# Fitting a nanobody to a DsrE family protein

Covering a polar surface costs a binder something, because groups that lose their water need new partners. That is the problem at this site on a DsrE family protein from Ferroglobus, where charged side chains, small residues and a few hydrophobic ones mingle across helices, strands and loops. Every structure and outcome here is computed, and none has been measured.

The target: MAEKKLVFVLSKGLNYPDIARTTLMLAALSANLGIKTTVFCFQDGVEIMVKGALDKEEVKPGVPTIRQRLNEAIEAGVKIYVCSQTLVVRKIKEEDIIDEVEVAGAATFIYLALEADKVICIG

The starting nanobody: QVQLQESGGGLVQPGGSLRLSCAASGFTSSIVQMRWYRQAPGEEREFVAFIVLKGGFTNYADSVKGRFTISRDNGKNTLYLQMNSLKPEDTAVYFCVATDRKGRDSWGQGTQVTVSS

Backbone model:
């Protein structure tokens, strides 16, 4: 039986926190079910992976934070990429990205999508 | 760098049991998840079981559920696969895999399990 693979696209961050939280939560759940799981970040999804970016997040009682959902995905072994083109466009240095993610180009995303059983976009 | 060494494979009769071990060394503090895979000759590699190291959450392939148990030694970086009620279909090379906080996989060299004849 072939291993199942899912790719989640994350293009939203602090400006649409429900979308970011749901994407990361489903990715963590996917990985915890034994599915090889990738999150590929574009645009605002890259910015939440910048060191210190989630320090600005408003904490509301009873509502999980993006930081919490990201940590759950990392602890589940989700592979997380950030788009190199977004780094260039938004003048984000690679060294300012958290250690748990990897920088990759759009070609990598296309090959991941072709190999995946499904590509999932929330929002 | 994480290095993985499997052991405990061998020849066993149908209905028998084996316990595989996987010893992890190197930068083991970065490991967040461990898995067992298997591969029979001429077949694609197949997921068997996994464990999330924090909290101990586990899951299994349907083909082994109820017969195999994944576990780990909290005081040591050793992963186990207890295989009961073995069938000829379980014959394969079994691989231990560790996934780190960057989602990178490290693979062991594999250990052979042969059930019957």
């Amino acid at each position: 039986m072939a291993e199942k693979k899912l790719v989640f696209v994350l293009s939203k961050g602090l400006n649409y926190p429900d979308i970011a939280r749901t994407t990361l939560m489903l990715a963590a759940l996917s990985a915890n079910l034994g599915i090889k799981t990738t999150v590929f970040c574009f645009q605002d999804g890259v910015e939440i992976m910048v060191k210190g970016a989630l320090d600005k997040e408003e904490v509301k009682p009873g509502v999980p934070t993006i930081r919490q959902r990201l940590n759950e995905a990392i602890e589940a072994g989700v592979k997380i990429y950030v788009c190199s083109q977004t780094l260039v466009v938004r003048k984000i240095k690679e060294e300012d990205i958290i250690d748990e993610v990897e920088v990759a180009g759009a070609a990598t995303f296309i090959y991941l999508a072709l190999e995946a059983d499904k590509v999932i976009c929330i929002g | 760098q994480v290095q993985l060494q499997e052991s405990g494979g061998g020849l066993v009769q149908p209905g028998g049991s084996l316990r595989l071990s996987c010893a992890a060394s190197g930068f083991t503090s970065s490991i967040v998840q461990m898995r067992w895979y298997r591969q029979a000759p001429g077949e694609e590699r197949e997921f068997v079981a996994f464990i999330v190291l924090k909290g101990g959450f586990t899951n299994y392939a349907d083909s082994v559920k109820g017969r195999f148990t994944i576990s780990r030694d909290n005081g040591k970086n050793t992963l186990y696969l207890q295989m009961n009620s073995l069938k000829p279909e379980d014959t394969a090379v079994y691989f231990c895999v560790a996934t780190d906080r960057k989602g990178r996989d490290s693979w062991g060299q594999g250990t052979q399990v042969t059930v019957s004849s």

Numbering runs sequentially along each chain, not by an antibody scheme. Residues are the binder's unless marked as the target's. Each step mutates the best design so far, called the reference, and is compared with it.

## 1. p.Gly103Phe

Gly103, in CDR3, lightly brushes target Gly77, Val78 and Lys79. With p.Gly103Phe, the binder likely ranks below the reference. No reliable pose emerges, perhaps because a ring needs more room than this part of the loop offers.

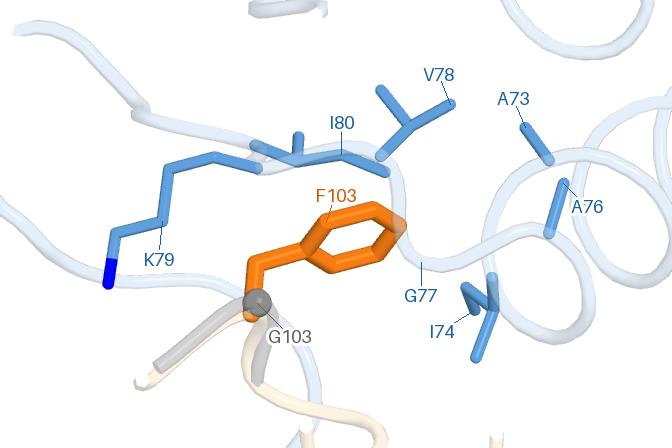
The p.Gly103Phe variant laid onto the earlier pose near target Gly77, Val78 and Lys79, with the old side chain gray, the new one orange and target residues blue. In every panel, a dashed line is a polar contact in that particular model; the description keeps to bonds found in a majority of the models.

## 2. p.Phe50Leu and p.Arg101Pro

Phe50, in CDR2, rests against target Asn32, Leu33 and Gly34. Arg101, in CDR3, lies against target Ile74 and forms a salt bridge with target Glu75. Probably, these mutations leave the binder holding the target less tightly. The complex cannot be modelled with confidence. Proline removes a charge and constrains the backbone, but either mutation could be responsible.

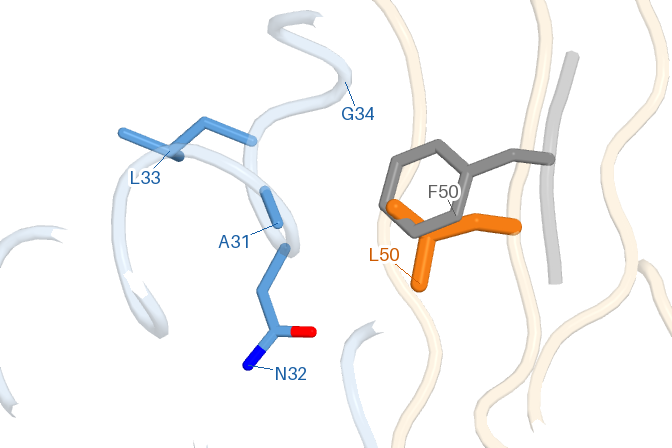
The p.Phe50Leu mutation beside target Asn32, Leu33 and Gly34.

## 3. p.Phe50Val

Consider p.Phe50Val, which alone replaces the ring lying against target Asn32, Leu33 and Gly34. It is predicted to help binding greatly, and the variant becomes the reference.

Valine only grazes target Asn32 and Gly34, yet Gln33 now settles against target Ala76, and Lys54 against target Glu75. The ring may have been holding the surfaces apart, so that giving up local contact improves the overall fit.

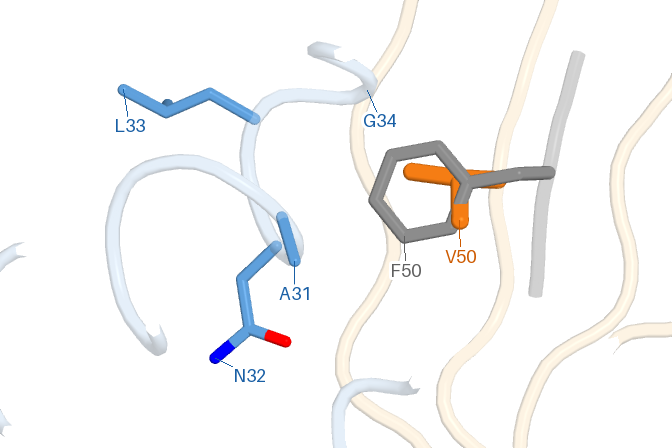
The p.Phe50Val mutation beside target Asn32, Leu33 and Gly34.

## 4. p.Asn59Tyr

Asn59, in CDR2, sits against target Leu33. Carrying p.Asn59Tyr, the binder is expected to bind far worse than the reference. It has no dependable pose, and crowding by the larger side chain is one possible cause.

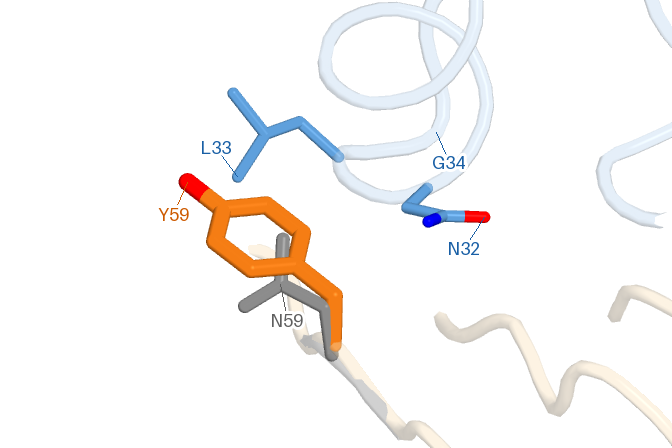
The p.Asn59Tyr variant laid onto the earlier pose near target Asn32, Leu33 and Gly34.

## 5. p.Phe57Tyr and p.Asp105Gln

Phe57, in CDR2, contacts target Asn32, while Asp105, in CDR3, forms a salt bridge with target Lys36. With both mutations, the binder likely ranks far below the reference. Its placement becomes uncertain. Neutral glutamine cannot keep the salt bridge and tyrosine adds a hydroxyl to accommodate, but their effects cannot be separated.

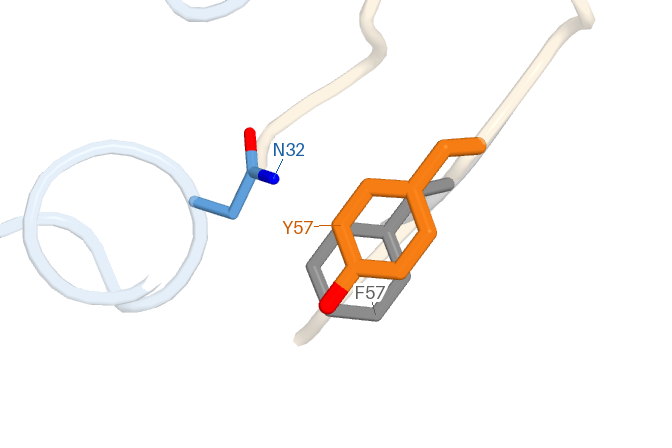
The p.Phe57Tyr mutation beside target Asn32.

## 6. p.Asn59Ser and p.Lys102Arg

Asn59 touches target Leu33. Lys102, in CDR3, lies against target Glu100 and hydrogen-bonds through its backbone to target Lys79. Probably, this pair leaves the binder attached less tightly.

Both new residues keep those contacts, and Arg102 adds a hydrogen bond to the backbone of target Asp99. Arg104 also moves away from the like charge of target Lys79. These changes look favorable, so the contacts do not explain the result.

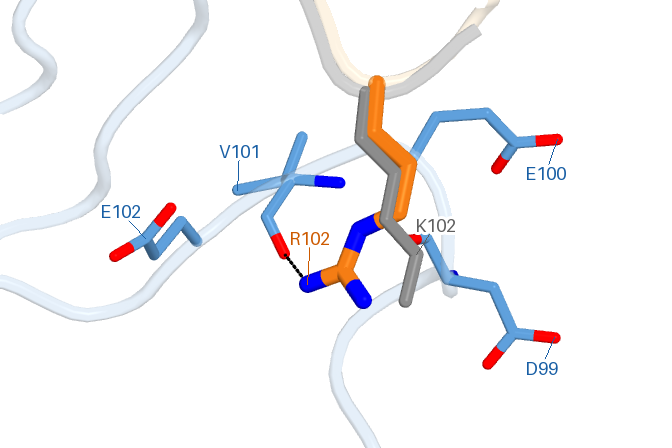
The p.Lys102Arg mutation near target Asp99, Glu100 and Glu102.

## 7. p.Phe57Leu and p.Thr99Ile

Take these mutations together: Phe57 meets target Asn32, and Thr99, in CDR3, meets target Gly77. The pair is predicted to help binding and joins Val50 in the reference.

Leu57 only skims target Asn32, while Ile99 stays against target Gly77. In CDR1, Arg35 gains hydrogen bonds to the backbone of target Ala31 and Gly34. Gln33 bonds to target Asn32 instead of the backbone of target Ala31, and lies less closely against target Ala76. Arg104 leaves the vicinity of target Lys79. Less bulk at 57 or a more hydrophobic cover over the glycine could account for the gain.

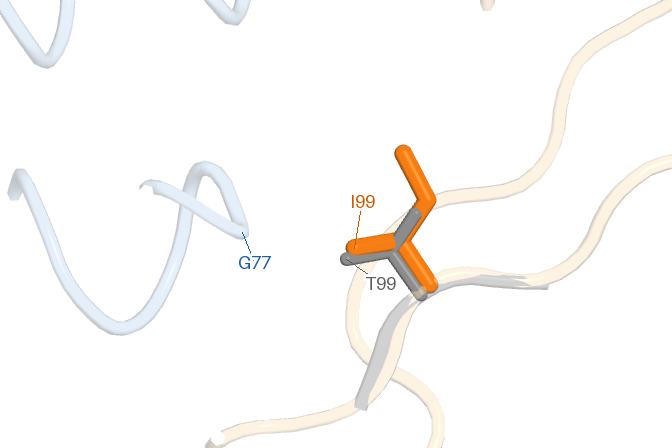
The p.Thr99Ile mutation beside target Gly77.

## 8. p.Gln33Ala and p.Asp105Gln

Gln33 hydrogen-bonds to target Asn32 and the backbone of target Ala76, and Asp105 pairs with target Lys36. Carrying both mutations, the binder is expected to bind far worse than the reference. No trustworthy pose is found. Alanine cannot make side-chain hydrogen bonds and glutamine has no charge, so either loss may matter.

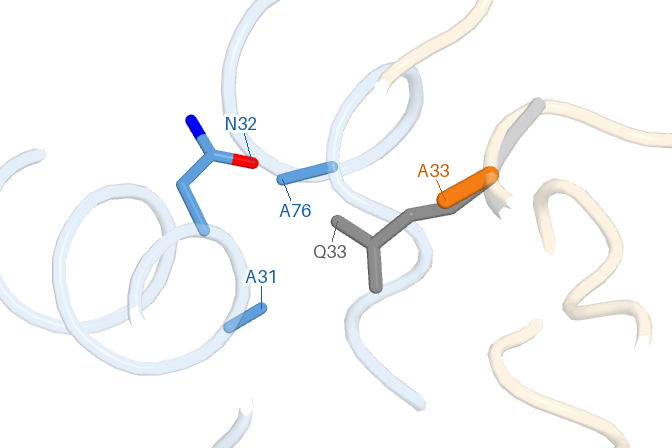
The p.Gln33Ala variant laid onto the earlier pose near target Ala31, Asn32 and Ala76.

## 9. p.Val32Leu and p.Asp100Thr

Val32, in CDR1, leans on target Glu75, and Asp100, in CDR3, just reaches target Gly77. With these mutations, the binder likely ranks far below the reference.

Leu32 extends its contact to target Ile74, which Arg101 loses. The backbones of Thr100 and Gly103 now bond to target Lys79 in place of Lys102, and Gln33 loses its bond to target Asn32. CDR3 appears to shift into a poorer arrangement, though which mutation drives this is unclear.

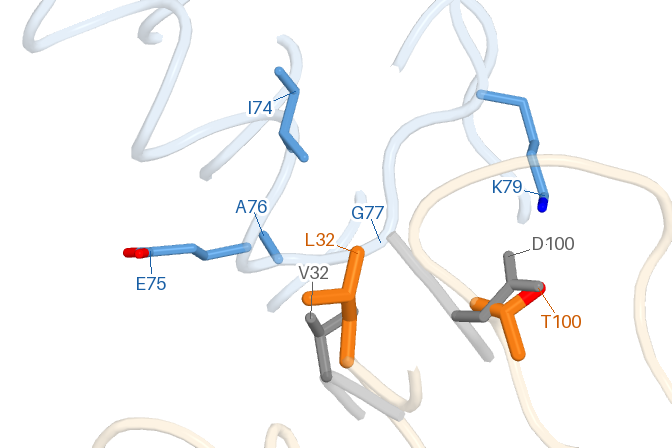
The p.Val32Leu and p.Asp100Thr mutations near target Ile74, Glu75, Gly77 and Lys79.

## 10. p.Gly103Pro

Gly103 is in faint contact with target Gly77, Val78 and Lys79. Probably, p.Gly103Pro leaves the binder holding on far less tightly.

Proline meets target Glu100 and Glu102 instead, and Asp105 gains a salt bridge with target Lys79. However, Arg35 loses its bonds to the backbone of target Gly34 and Ile35, and Val52 leaves target Asn32. Replacing glycine may reshape the loop and disturb contacts well beyond it.

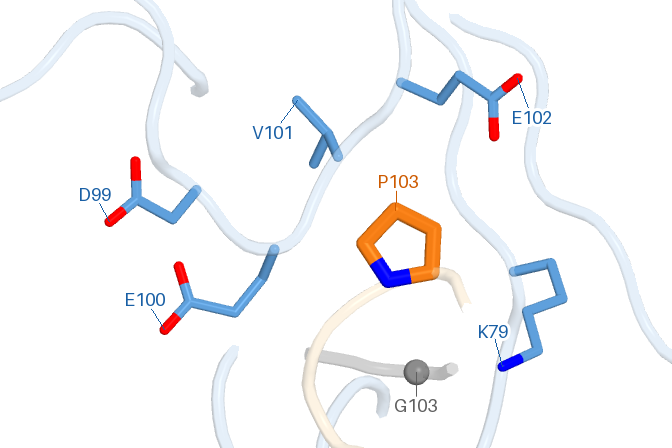
The p.Gly103Pro mutation near target Lys79, Glu100 and Glu102, with the old binder laid onto the new pose.

## 11. p.Arg101Lys and p.Asp105Arg

Now consider two charged positions. Arg101 touches target Ile74 and forms salt bridges with target Glu75 and Glu100, while Asp105 pairs with target Lys36. The mutations are predicted to leave binding about the same, and the reference stays.

Lys101 keeps the contact with target Ile74 but not the salt bridges. Arg105 lies against target Lys36 and, along with Arg35, pairs with target Glu3, which loses a backbone bond to Arg45. New charge pairs may offset the lost ones.

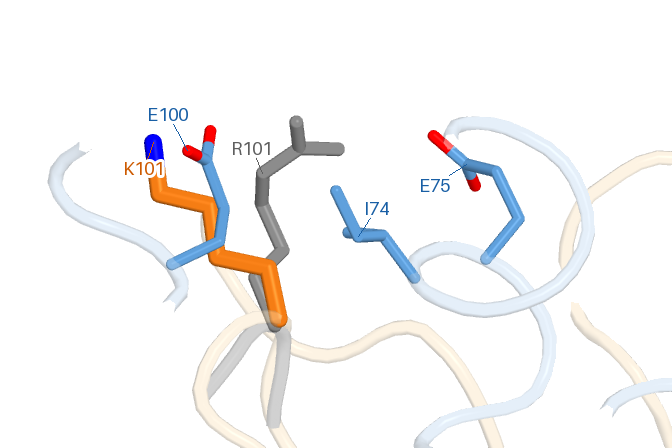
The p.Arg101Lys mutation near target Ile74, Glu75 and Glu100.

## 12. p.Leu57Tyr

Leu57 makes only glancing contact with target Asn32. Carrying p.Leu57Tyr, the binder is expected to bind worse than the reference. Tyrosine meets that asparagine more fully and Glu46 bonds to the backbone of target Met1, but Arg35 loses its bond to the backbone of target Ile35. As at position 50, a ring may gain local contact at the expense of fit elsewhere.

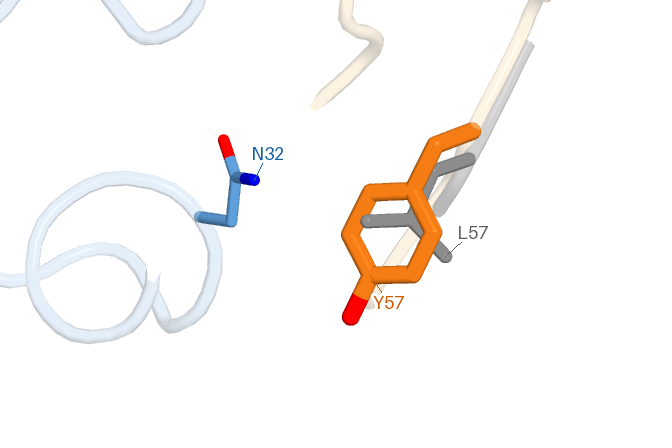
The p.Leu57Tyr mutation beside target Asn32.

## 13. p.Arg35Asn

Arg35 lies over target Gly34 and hydrogen-bonds to the backbone of target Ala31, Gly34 and Ile35. With p.Arg35Asn, the binder likely ranks far below the reference. The prediction settles on no convincing pose. Backbone carbonyls exposed at a helix end suit arginine's broad, charged tip, and asparagine is probably too short to substitute.

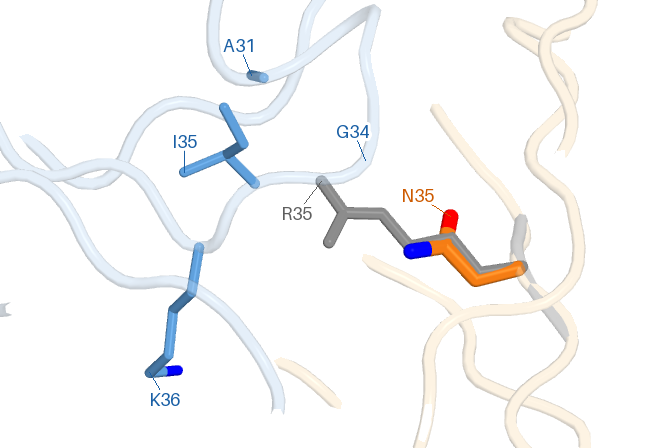
The p.Arg35Asn variant laid onto the earlier pose near target Ala31, Gly34 and Ile35.

## 14. p.Gly103Asp

Gly103 sits at the edge of contact with target Gly77, Val78 and Lys79. Probably, p.Gly103Asp leaves the binder gripping far less tightly. No credible pose results, despite the nearby lysine that might attract an acid. Since chemically unrelated replacements all fare poorly, glycine's small size or backbone freedom seems to be what counts.

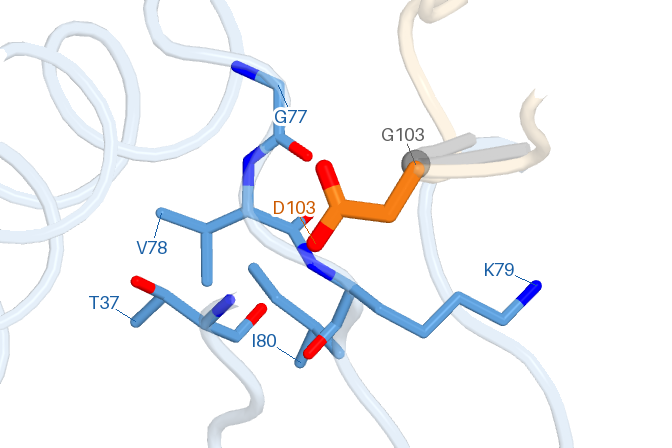
The p.Gly103Asp variant laid onto the earlier pose near target Gly77, Val78 and Lys79.

## 15. p.Val32Tyr and p.Asn59Pro

Turn to Val32, which contacts target Glu75, and Asn59, which now touches target Leu33 and bonds to the backbone of target Asn32. These mutations are predicted to hurt binding badly. The binder cannot be placed reliably. Tyrosine may crowd the target helix, and proline lacks asparagine's hydrogen-bond donors, but neither is tested alone.

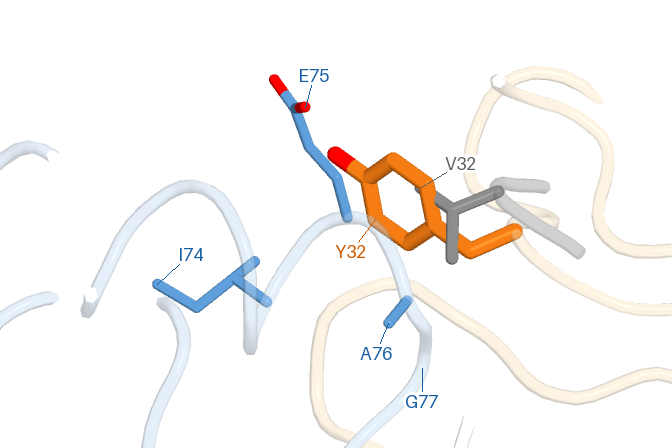
The p.Val32Tyr mutation near target Ile74, Glu75 and Ala76.

## 16. p.Arg101Val

Arg101 rests on target Ile74 and pairs with target Glu75 and Glu100. Carrying p.Arg101Val, the binder is expected to bind far worse than the reference.

Valine scarcely reaches target Ile74 and Glu100 and forms no salt bridge. Phe47 gains contact with target Leu33, while Arg35 loses its bond to the backbone of target Ile35. Given that the lysine variant holds its own, length and positive charge may both be useful here.

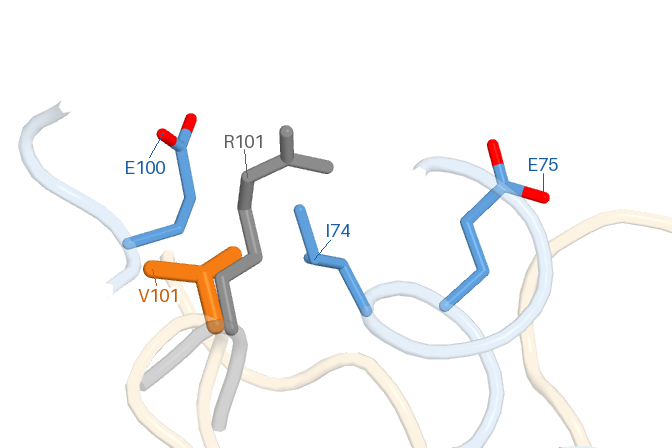
The p.Arg101Val mutation near target Ile74, Glu75 and Glu100.

## 17. p.Gly103Leu

Gly103 grazes the target from Gly77 to Lys79. With p.Gly103Leu, the binder likely ranks far below the reference.

Leucine hardly contacts target Lys79, to which the backbone of Asp100 now bonds. Asp105 loses its salt bridge with target Lys36, and Arg35 its bond to the backbone of target Ile35. Again, a side chain here seems to rearrange the loop while offering little itself.

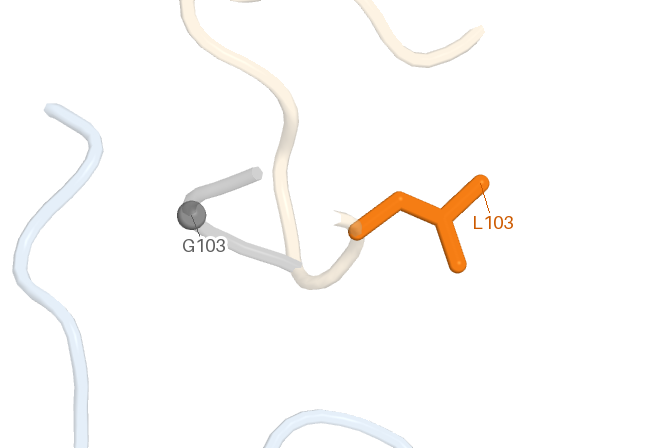
The p.Gly103Leu mutation, with the old binder laid onto the new pose and no target residue close enough to be drawn.

## 18. p.Val52Gly and p.Gly55Asn

In CDR2, Val52 lies against target Asn32, while Gly55 makes no lasting contact. Probably, these mutations leave the binder holding the target more tightly, and both enter the reference.

Gly52 has no persistent contact, but Asn55 hydrogen-bonds to target Asn32. Gln33 switches from that residue to the backbone of target Ala31, Asn59 moves its bond to the backbone of target Leu33, and Val50 closes on target Gly34. Removing valine may make room for an amide-to-amide pairing, though the mutations are only tested together.

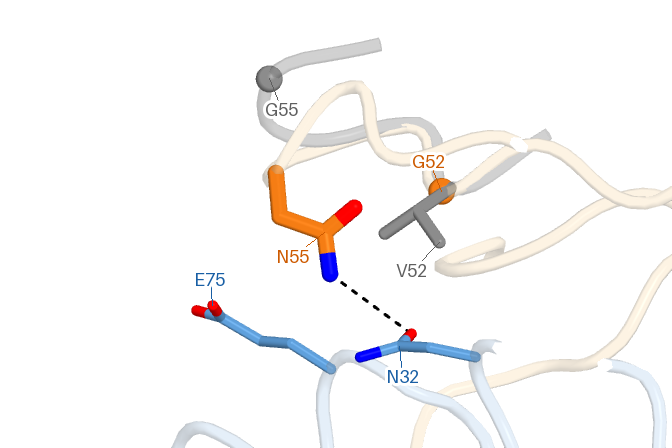
The p.Val52Gly and p.Gly55Asn mutations near target Asn32 and Glu75.

## 19. p.Arg35His and p.Ile99Thr

Look at Arg35, bonded to the backbone of target Ala31, Gly34 and Ile35, and Ile99, which covers target Gly77. Mutating both is predicted to hurt binding.

His35 keeps no consistent contact, whereas Thr99 still meets target Gly77. Losing arginine's reach is the likelier cause, in line with step 13, but threonine may contribute.

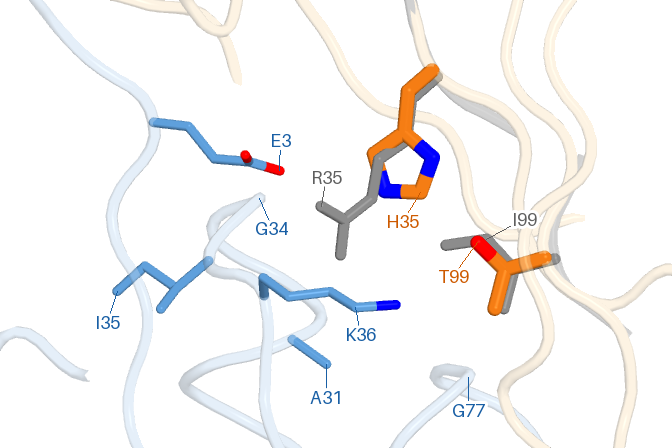
The p.Arg35His and p.Ile99Thr mutations near target Ala31, Gly34, Ile35 and Gly77.

## What the predictions favor

The best design comes from step 18 and carries p.Phe50Val, p.Val52Gly, p.Gly55Asn, p.Phe57Leu and p.Thr99Ile. It is predicted to bind far better than the start, with a confidently modelled interface.

Its sequence: QVQLQESGGGLVQPGGSLRLSCAASGFTSSIVQMRWYRQAPGEEREFVAVIGLKNGLTNYADSVKGRFTISRDNGKNTLYLQMNSLKPEDTAVYFCVAIDRKGRDSWGQGTQVTVSS

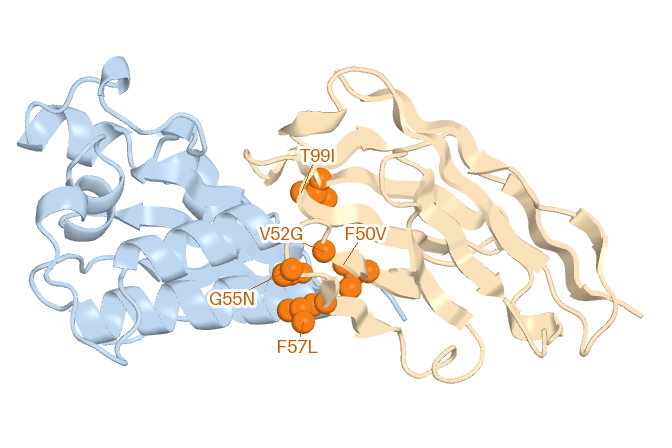
The final complex, with the target pale blue, the binder pale orange and side chains that differ from the start shown as orange spheres.

The predictions favor polar side chains that reach the target's exposed backbone. Arg35 is the clearest case, bonding to target Ala31, Gly34 and Ile35. Gln33 does similar work at target Ala31 and Ala76, as does Asn59 at target Leu33.

Around target Asn32 to Gly34, they favor modest bulk in CDR2: valine at 50, leucine at 57, and glycine at 52 together with asparagine at 55. Across the site, Val32 rests against target Glu75 and Ile99 against target Gly77, although neither preference is isolated.

In CDR3, they favor a long, positive side chain at 101, beside target Ile74 and Glu100, and glycine at 103. The backbone of Lys102 holds target Lys79. Asp105 pairs with target Lys36, but a variant with arginine there does about as well, so that salt bridge appears replaceable. In the framework, Tyr37 bonds to target Glu3 and is never varied.

The changes to avoid, on these predictions, are shortening residue 35 or putting a short side chain at 101, replacing Gly103, and placing phenylalanine at 50 or tyrosine at 57 or 59. Extra local contact is no bargain when it costs the hydrogen bonds to the target's backbone.